Researcher: How does a small protein hold on to a surface where exposed strand edges, needing hydrogen-bond partners, lie among greasy side chains and charges? The target is a DUF2510 domain-containing protein from Actinomycetes, and the binder has 83 residues.

Target sequence: MLAVLLLAVGGGALTWKLNHDAQVAAQVAAAEEAAQREAERLAAEKAAQQQRDNAERASRARSVSEIESSVEQMASKHIDNGMFDGPVIEVTCSPVNGGSTDNLTETTTVFECFVATEDNGDGTMSGYKYHATMNWTTGSFTYGFGAP

Starting binder: NLVRELFNEFFKARYARGPGRPDALSFPSPSPAEMEELFFIILDRVLQALRRRGASPDEIERVVEKVRKYFDAMAHPEEKKVQ

Structure prediction before any mutation:
């Protein structure tokens, strides 16, 4: 009688311990899976944000080309009016005052634009300065003759 | 043309072409805020030249108005919306 009771109690305690250890291992495994899914979700969100940011930077680069084209057109009108000699060789607009088209936190970027009208043949160009200011929030820009 | 020669004296820039943005090597270009002062300097020199040639008051007025129209066109920024 006593030996049978000791085996039954010992077997019940071992069974409980094995079930408890299995439940703890399952909870740890579930927590690890949840942590992995959360890490994957955060990585996917970061990757999606970076793709949106890169698309916006590409859009801003196209807007700079549109500013350069508008400055070229204005400079061509000034040439046609006889104010200075052409033709327009190239227009290059660059941010000033520490601005950048890659910094998406900027709501406004000020540009200095060089309109080249003469290649001097010595690694220098001659031309005229134009200014432009882009408002990235509205998508509107102003531009005109003269330095910013 | 005297107007063009004076314009180039005040506004023509020379710059180095290189990697990145161009570097200016010539006189600083005037700001839009300085354009009015330069307009009067150019106009004064044109008027002196016209008076030396004995230009009539009507010819002087026409040249002054033409110069003013060109400076107004150049001094006015335009606004556009990106496409």
């Amino acid at each position: 009688m006593l030996a049978v009771l000791l085996l039954a109690v010992g077997g019940g305690a071992l069974t409980w311990k094995l079930n408890h250890d299995a439940q703890v291992a399952a909870q740890v495994a579930a927590a690890e899976e949840a942590a992995q899914r959360e890490a994957e979700r955060l990585a996917a969100e970061k990757a999606a944000q970076q793709q949106r940011d890169n698309a916006e930077r590409a859009s801003r680069a196209r807007s700079v080309s549109e500013i350069e084209s508008s400055v070229e057109q204005m400079a061509s009108k000034h040439i046609d009016n006889g104010m200075f000699d052409g033709p327009v060789i190239e227009v290059t607009c660059s941010p000033v005052n520490g601005g950048s088209t890659d910094n998406l936190t900027e709501t406004t970027t000020v540009f200095e634009c060089f309109v080249a009208t003469e290649d001097n043949g010595d690694g220098t160009m001659s031309g005229y300065k134009y200014h432009a200011t882009m408002n990235w929030t509205t998508g509107s820009f102003t531009y005109g003759f003269g330095a910013p | 043309n005297l107007v063009r020669e004076l314009f180039n004296e005040f506004f023509k820039a020379r710059y180095a072409r290189g990697p990145g943005r161009p570097d200016a090597l010539s006189f600083p270009s005037p700001s839009p805020a300085e354009m009015e002062e330069l307009f009067f300097i150019i106009l004064d020199r044109v008027l002196q030249a016209l008076r030396r040639r004995g230009a009539s008051p009507d010819e002087i007025e026409r040249v002054v108005e033409k110069v003013r129209k060109y400076f107004d066109a150049m001094a006015h920024p335009e606004e556009k919306k990106v496409q």

Modeller: Every structure and change in binding here is computed, and none is measured. Each candidate mutates the working design, the best binder so far, and is compared with it. Mutated positions always belong to the binder.

Researcher: What does E to N at position 78 do? This strand glutamate packs against target M74 and Y143, hydrogen bonding to Y143 through both backbone and side chain.

Modeller: Computed binding goes down, so E78 stays. Asparagine keeps the packing and backbone pairing but loses the side-chain bond, perhaps because it is shorter and uncharged.

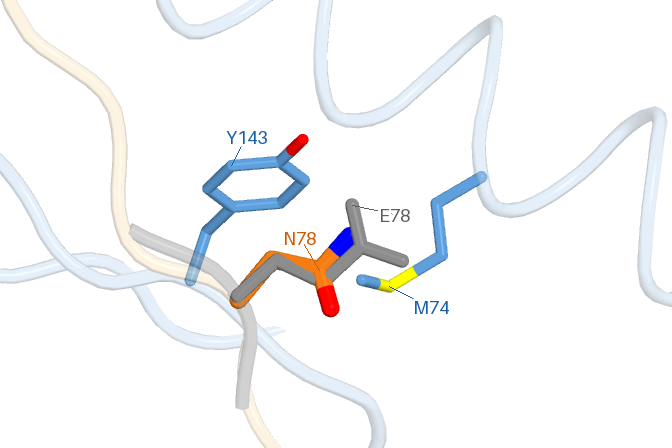
E to N at position 78 beside target M74 and Y143, with the old side chain gray, the new one orange and target residues blue. These views use one predicted model apiece and draw its polar contacts as dashes; the discussion ignores those that don't recur across predictions.

Researcher: Take R to K at 4, F to M at 7, R to M at 14 and M to L at 74. On the target, R4 bonds to G82 and D85, F7 touches M83, F84, Y128 and F145, R14 bonds to D122 and T124, and position 74 meets M83 and F145.

Modeller: The calculation strongly disfavors this candidate. The pose shifts, both arginine salt bridges vanish and M7 only grazes target M83, while L74 keeps its packing. The losses probably add up, but no single mutation can be blamed.

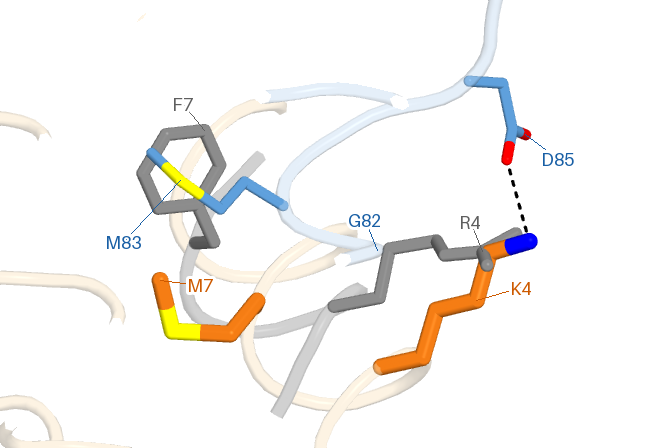
R to K at 4 and F to M at 7 near target G82, M83 and D85, with the old binder laid onto the new pose.

Researcher: And P to Y at position 77, a loop proline resting against target H131?

Modeller: That is predicted to be helpful, and Y77 enters the working design. The ring only brushes target Y143 and G144, so its contacts hardly explain the gain. Removing proline may let the backbone settle differently, and binder N8 does gain a hydrogen bond to target D85.

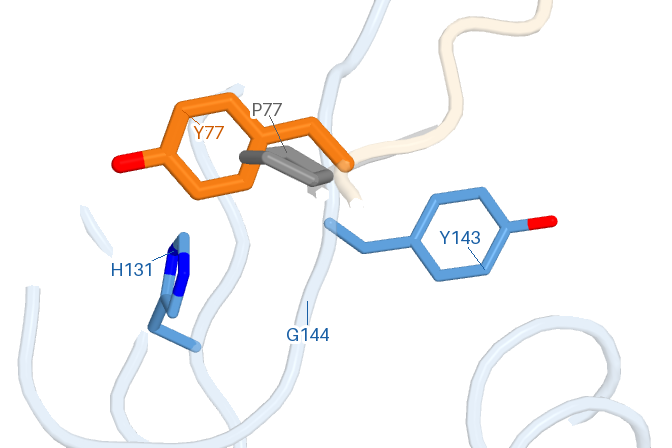
P to Y at position 77 with target H131, Y143 and G144.

Researcher: What about V to A at position 82? Valine sits among target S63, E66, M134, G139 and F141, with a backbone bond to G139.

Modeller: The candidate is predicted to bind more weakly. Alanine keeps that bond and touches F141, but loses the other neighbours. The branched side chain probably fills a hollow that a methyl group cannot.

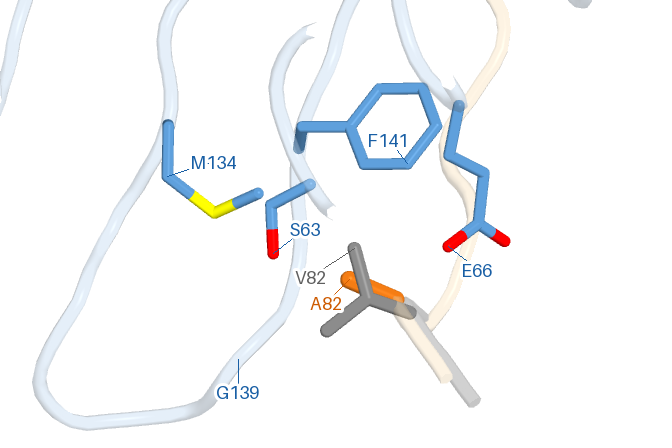
V to A at position 82 among target S63, E66, M134, G139 and F141.

Researcher: Consider S to N at position 29, where the loop serine hydrogen bonds to target K129.

Modeller: Computed binding falls sharply. Asparagine bonds to the K129 backbone and touches target G146 and A147, yet binder N8, Y15 and R21 lose contacts elsewhere. Making room for a larger residue may disturb the wider fit.

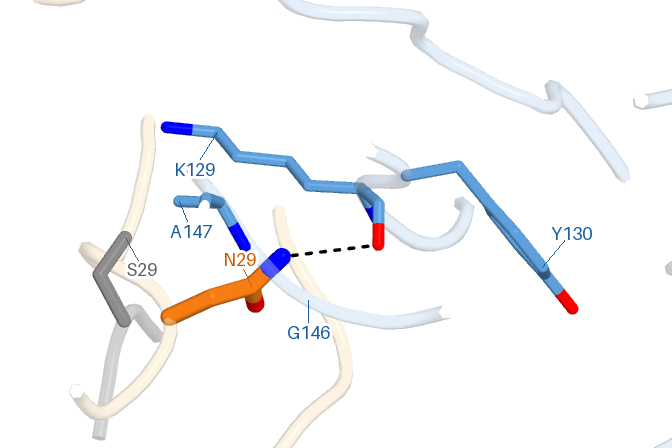
S to N at position 29 with target K129, Y130, G146 and A147.

Researcher: Suppose we combine F to L at 7, R to K at 14, A to L at 73 and M to L at 74. On the target, F7 now touches F84, R14 bonds to D122 and T124, A73 grazes H78 and M83, and position 74 meets M83 and F145.

Modeller: This is predicted to bind more tightly and becomes the working design. All the new leucines pack against target M83, with L74 also reaching F84 and F145. K14 rests on T124 without arginine's salt bridge or hydrogen bond. Better burial of the greasy patch plausibly pays for that, though the credit belongs to the set.

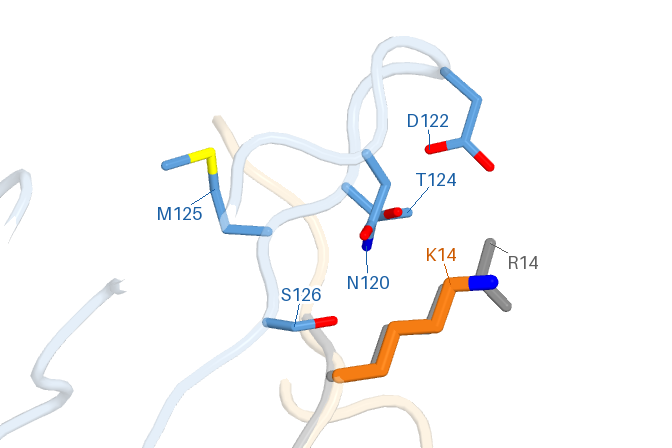
R to K at position 14 near target D122 and T124.

Researcher: How does V to A at position 82 fare in this background? Valine still sits among target S63, E66, M134, G139 and F141.

Modeller: Again it is predicted to be harmful. Only the backbone bond to G139 and the F141 contact survive, which supports the idea that this hollow needs filling.

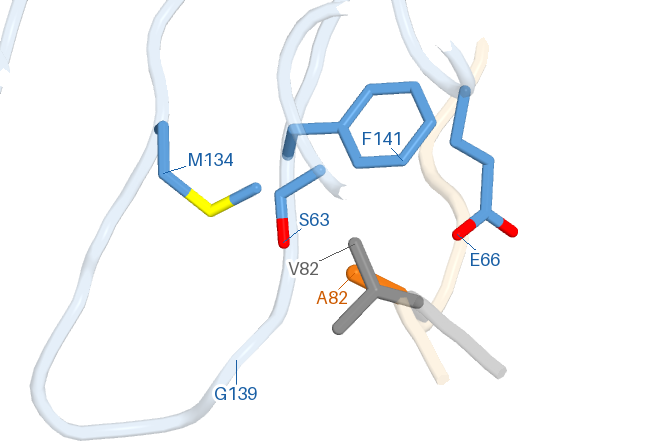
V to A at position 82 beside target S63, E66, M134, G139 and F141.

Researcher: What of A to Y at 16, R to M at 17, and L to Y at both 73 and 74? On the target, A16 grazes G123 and T124, R17 engages E90, G123 and M125, and the leucines cover M83, with L74 also on F84 and F145.

Modeller: Computed binding drops steeply. Y16 reaches target T124 and Y73 reaches N81, but M17 cannot form the E90 salt bridge and Y74 loses F84. Binder R4 and L7 also leave M83, so the tyrosines may crowd that patch, although their effect is not isolated.

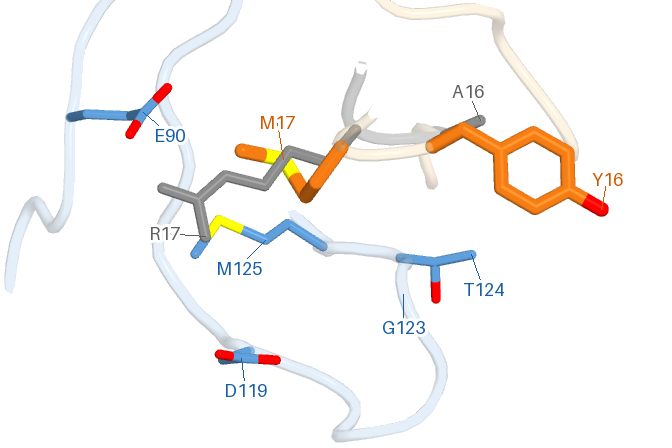
R to M at 17 and A to Y at 16 near target E90, G123, T124 and M125.

Researcher: And Y to A at position 15? This strand tyrosine lies against target F114, A116 and M125, and pairs with the M125 backbone.

Modeller: It is predicted to be very harmful, and no reliable bound arrangement emerges. New contacts therefore cannot be described, but the ring probably anchors this strand by covering nonpolar surface.

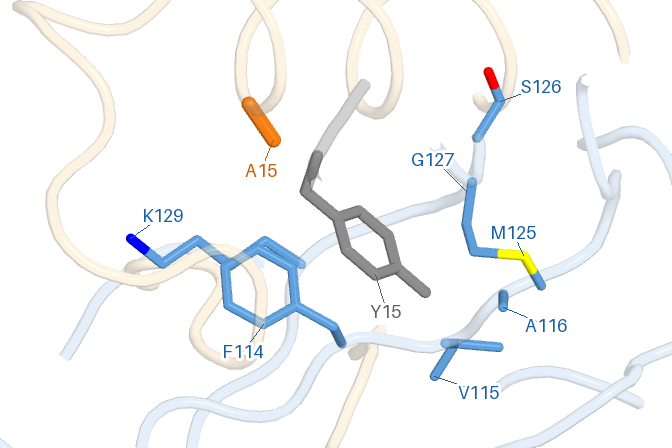
Y to A at position 15, laid onto the earlier pose, near target F114, A116 and M125.

Researcher: What happens with E to M at position 78? Glutamate now packs against target M74 and Y143 and pairs with the Y143 backbone.

Modeller: The calculation heavily disfavors it. Methionine keeps those same contacts, so nothing local explains the drop, though binder R4 and N8 lose contacts farther away. Since asparagine also does worse, the carboxylate itself may matter.

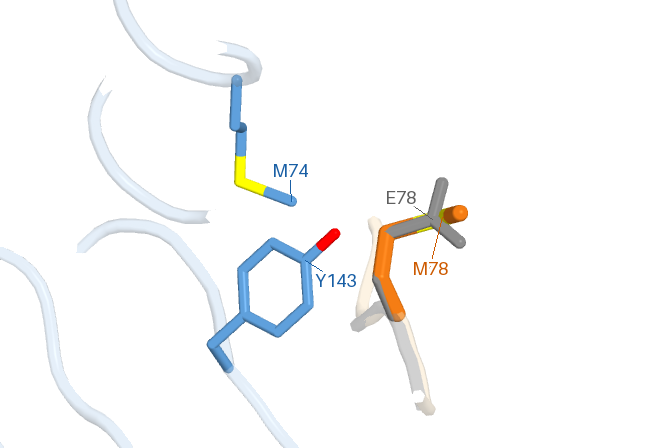
E to M at position 78 with target M74 and Y143.

Researcher: Take F to K at 39, Y to L at 70, L to E at 73 and Y to S at 77. F39 has no lasting target contact, Y70 bonds to the target N81 backbone, Y70 and L73 touch M83, and Y77 now rests on H131.

Modeller: Together they are predicted to bind more weakly. E73 gains a salt bridge to target K77, but L70 loses N81, S77 makes only glancing contact and K39 stays clear. The new charge pair apparently cannot offset the combined losses.

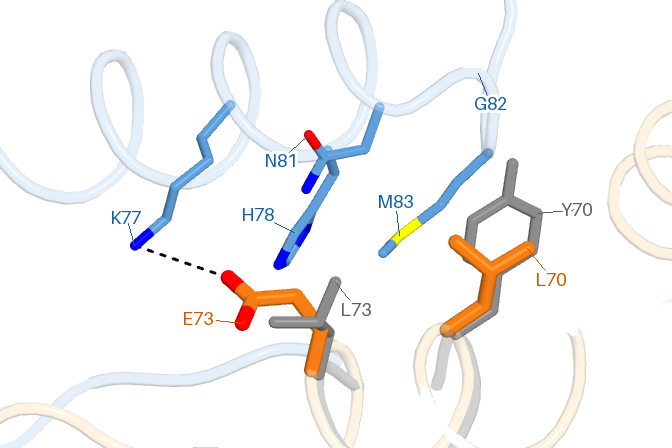
L to E at 73 and Y to L at 70 near target K77, H78, N81 and M83.

Researcher: How about R to A at position 17 alone? Arginine forms a salt bridge with target E90, touches M125 and makes a backbone bond to G123.

Modeller: That is predicted to be harmless, though without a gain the working design keeps R17. Only the backbone bond remains. The salt bridge seems to add little, as is common where water competes for both charges.

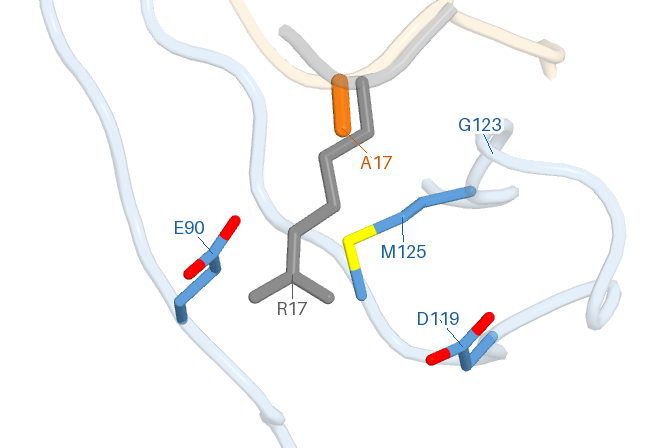
R to A at position 17 with target E90, G123 and M125.

Researcher: Consider L to A at 7, S to Y at 29, Y to H at 77 and K to P at 80. On the target, L7 touches M83, S29 touches K129 and A147, and Y77 touches H131. K80 bonds to S70 and the F141 backbone, and packs on F141 and Y143.

Modeller: Computed binding goes down a long way. A7 shifts to target F84, H77 to Y143, and Y29 keeps serine's partners, while P80 loses all steady contact. Proline lacks the amide hydrogen used in strand pairing, making it a likely but unproven culprit.

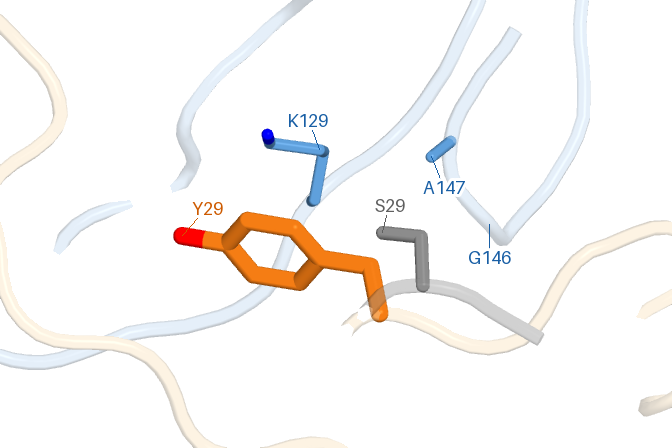
S to Y at position 29 with target K129, G146 and A147.

Researcher: What about A to Y at 13, A to V at 16, M to F at 35 and K to M at 81? On the target, A13 pairs with the G127 backbone, A16 grazes G123 and T124, M35 touches F145, and K81 skims E66 and T138 through S140.

Modeller: Computed binding is about unchanged, so none is adopted. Y13 keeps the pairing and adds target K129, M81 packs against G139 and S140, and V16 and F35 behave like their predecessors. Extra bulk here seems tolerated but unrewarded.

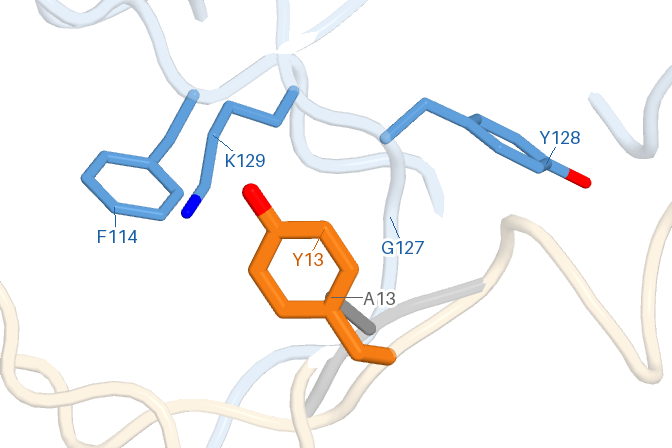
A to Y at position 13 near target F114, G127, Y128 and K129.

Researcher: And R to Y at 17, P to H at 22, Y to F at 77 and Q to H at 83? On the target, R17 engages E90, G123 and M125, P22 touches T92 and F114, Y77 touches H131, and the Q83 backbone bonds to E66.

Modeller: The calculation has no real preference, and the working design stands. Y17 trades the salt bridge for packing on target G123 and T124, H22 loses contact, and F77 only brushes Y143 and G144. The backbone bonds at 17 and 83 persist, which may explain the tolerance.

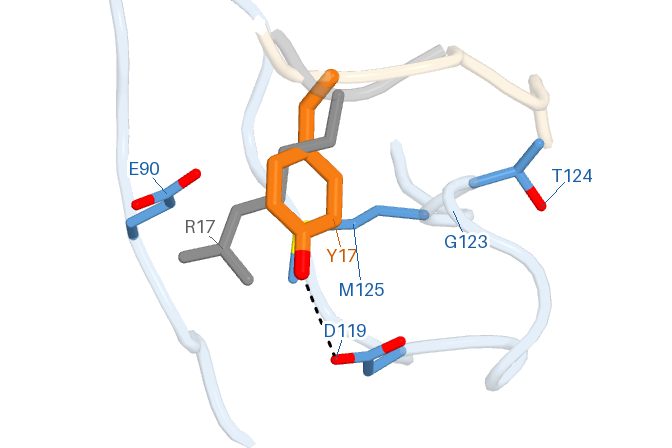
R to Y at position 17 near target E90, G123, T124 and M125.

Researcher: What does L to F at position 7 do, restoring the starting residue where leucine touches target M83?

Modeller: It is predicted to be neutral, and L7 stays. Phenylalanine touches both M83 and F84. Either hydrophobe seems adequate, suggesting that the earlier gain owes more to the accompanying mutations.

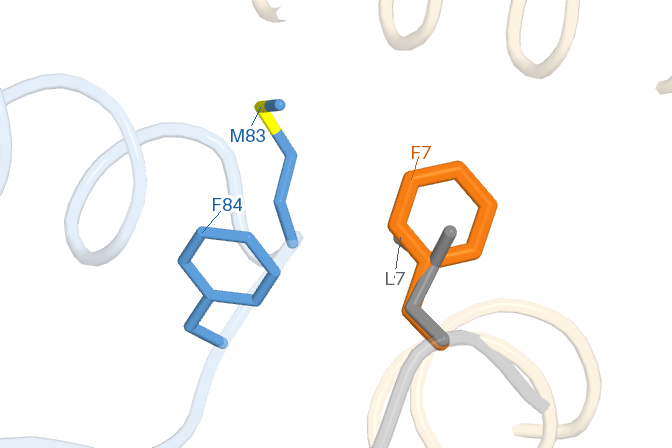
L to F at position 7 with target M83 and F84.

Researcher: And F to G at position 27, a loop residue that just grazes target K129?

Modeller: Computed binding hardly moves, so F27 remains. Glycine makes no lasting target contact, and the ring probably contributes little to this interface.

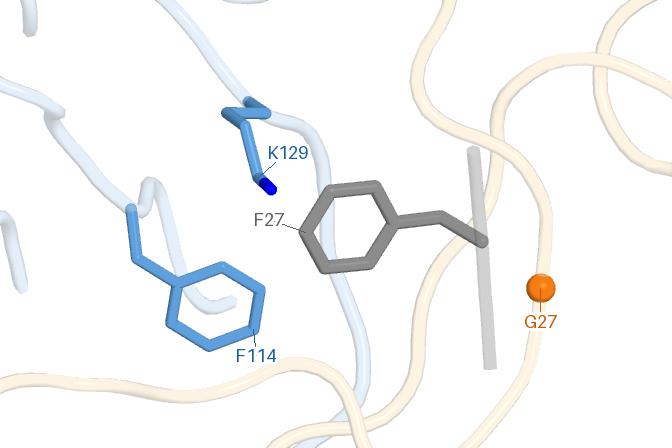
F to G at position 27 near target F114 and K129.

Researcher: Take N to R at 8, K to T at 12, S to W at 29 and L to Y at 74. On the target, N8 hydrogen bonds to D85 and Y128, and K12 forms salt bridges with D85 and E118. S29 touches K129 and A147, and L74 covers M83, F84 and F145.

Modeller: This candidate is predicted to bind far more weakly. R8 forms a salt bridge with target D85 but loses Y128, T12 loses lysine's salt bridges, W29 lies along F145 through A147, and Y74 keeps only F145. Blame cannot be divided, though bulk at 29 and tyrosine at 74 both recur in disfavored candidates.

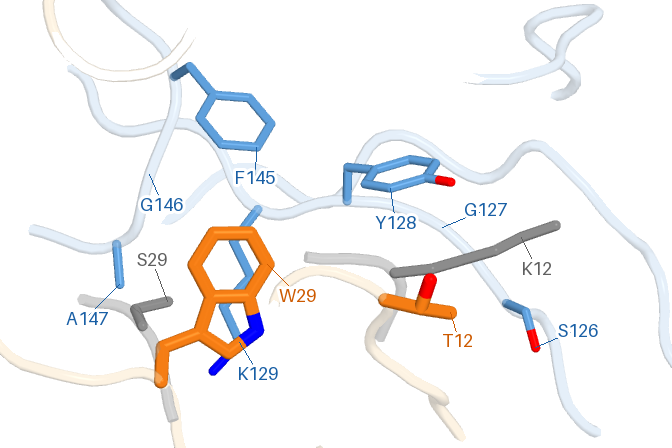
S to W at 29 and K to T at 12 near target Y128, K129 and F145 through A147.

Researcher: Which design is best overall?

Modeller: The working design, carrying F to L at 7, R to K at 14, A to L at 73, M to L at 74 and P to Y at 77. It is predicted to bind much more tightly than the start, with a confidently modelled interface.

Final binder: NLVRELLNEFFKAKYARGPGRPDALSFPSPSPAEMEELFFIILDRVLQALRRRGASPDEIERVVEKVRKYFDLLAHYEEKKVQ

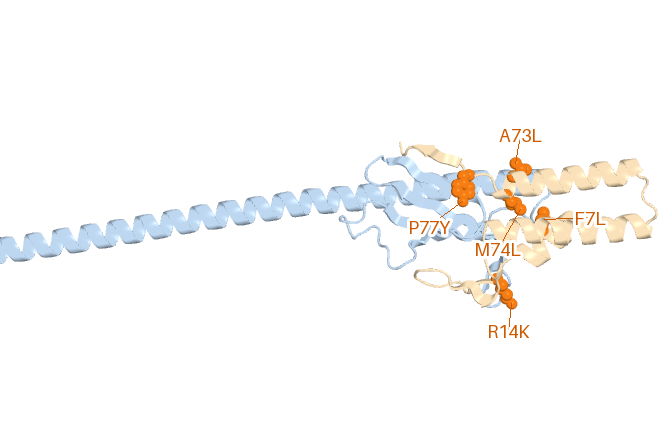
The final complex, with the target pale blue, the binder pale orange and side chains that differ from the start as orange spheres.

Researcher: So what does this target want from a binder?

Modeller: The predictions favor backbone pairing along target G123 to G127 and G139 to Y143, supported by an aromatic ring at binder position 15, glutamate at 78 and valine at 82. They favor leucine or phenylalanine at 7, tyrosine over proline at 77 and a small serine at 29. Evidence from combined mutations also supports leucines at 73 and 74 on the patch around target M83, and keeping polar partners for target D85 and E118. The side chains at binder positions 17 and 27 appear dispensable. The calculations argue against trimming 15 or 82, replacing E78 or enlarging S29 and, less certainly, against tyrosine at 74 or proline at 80.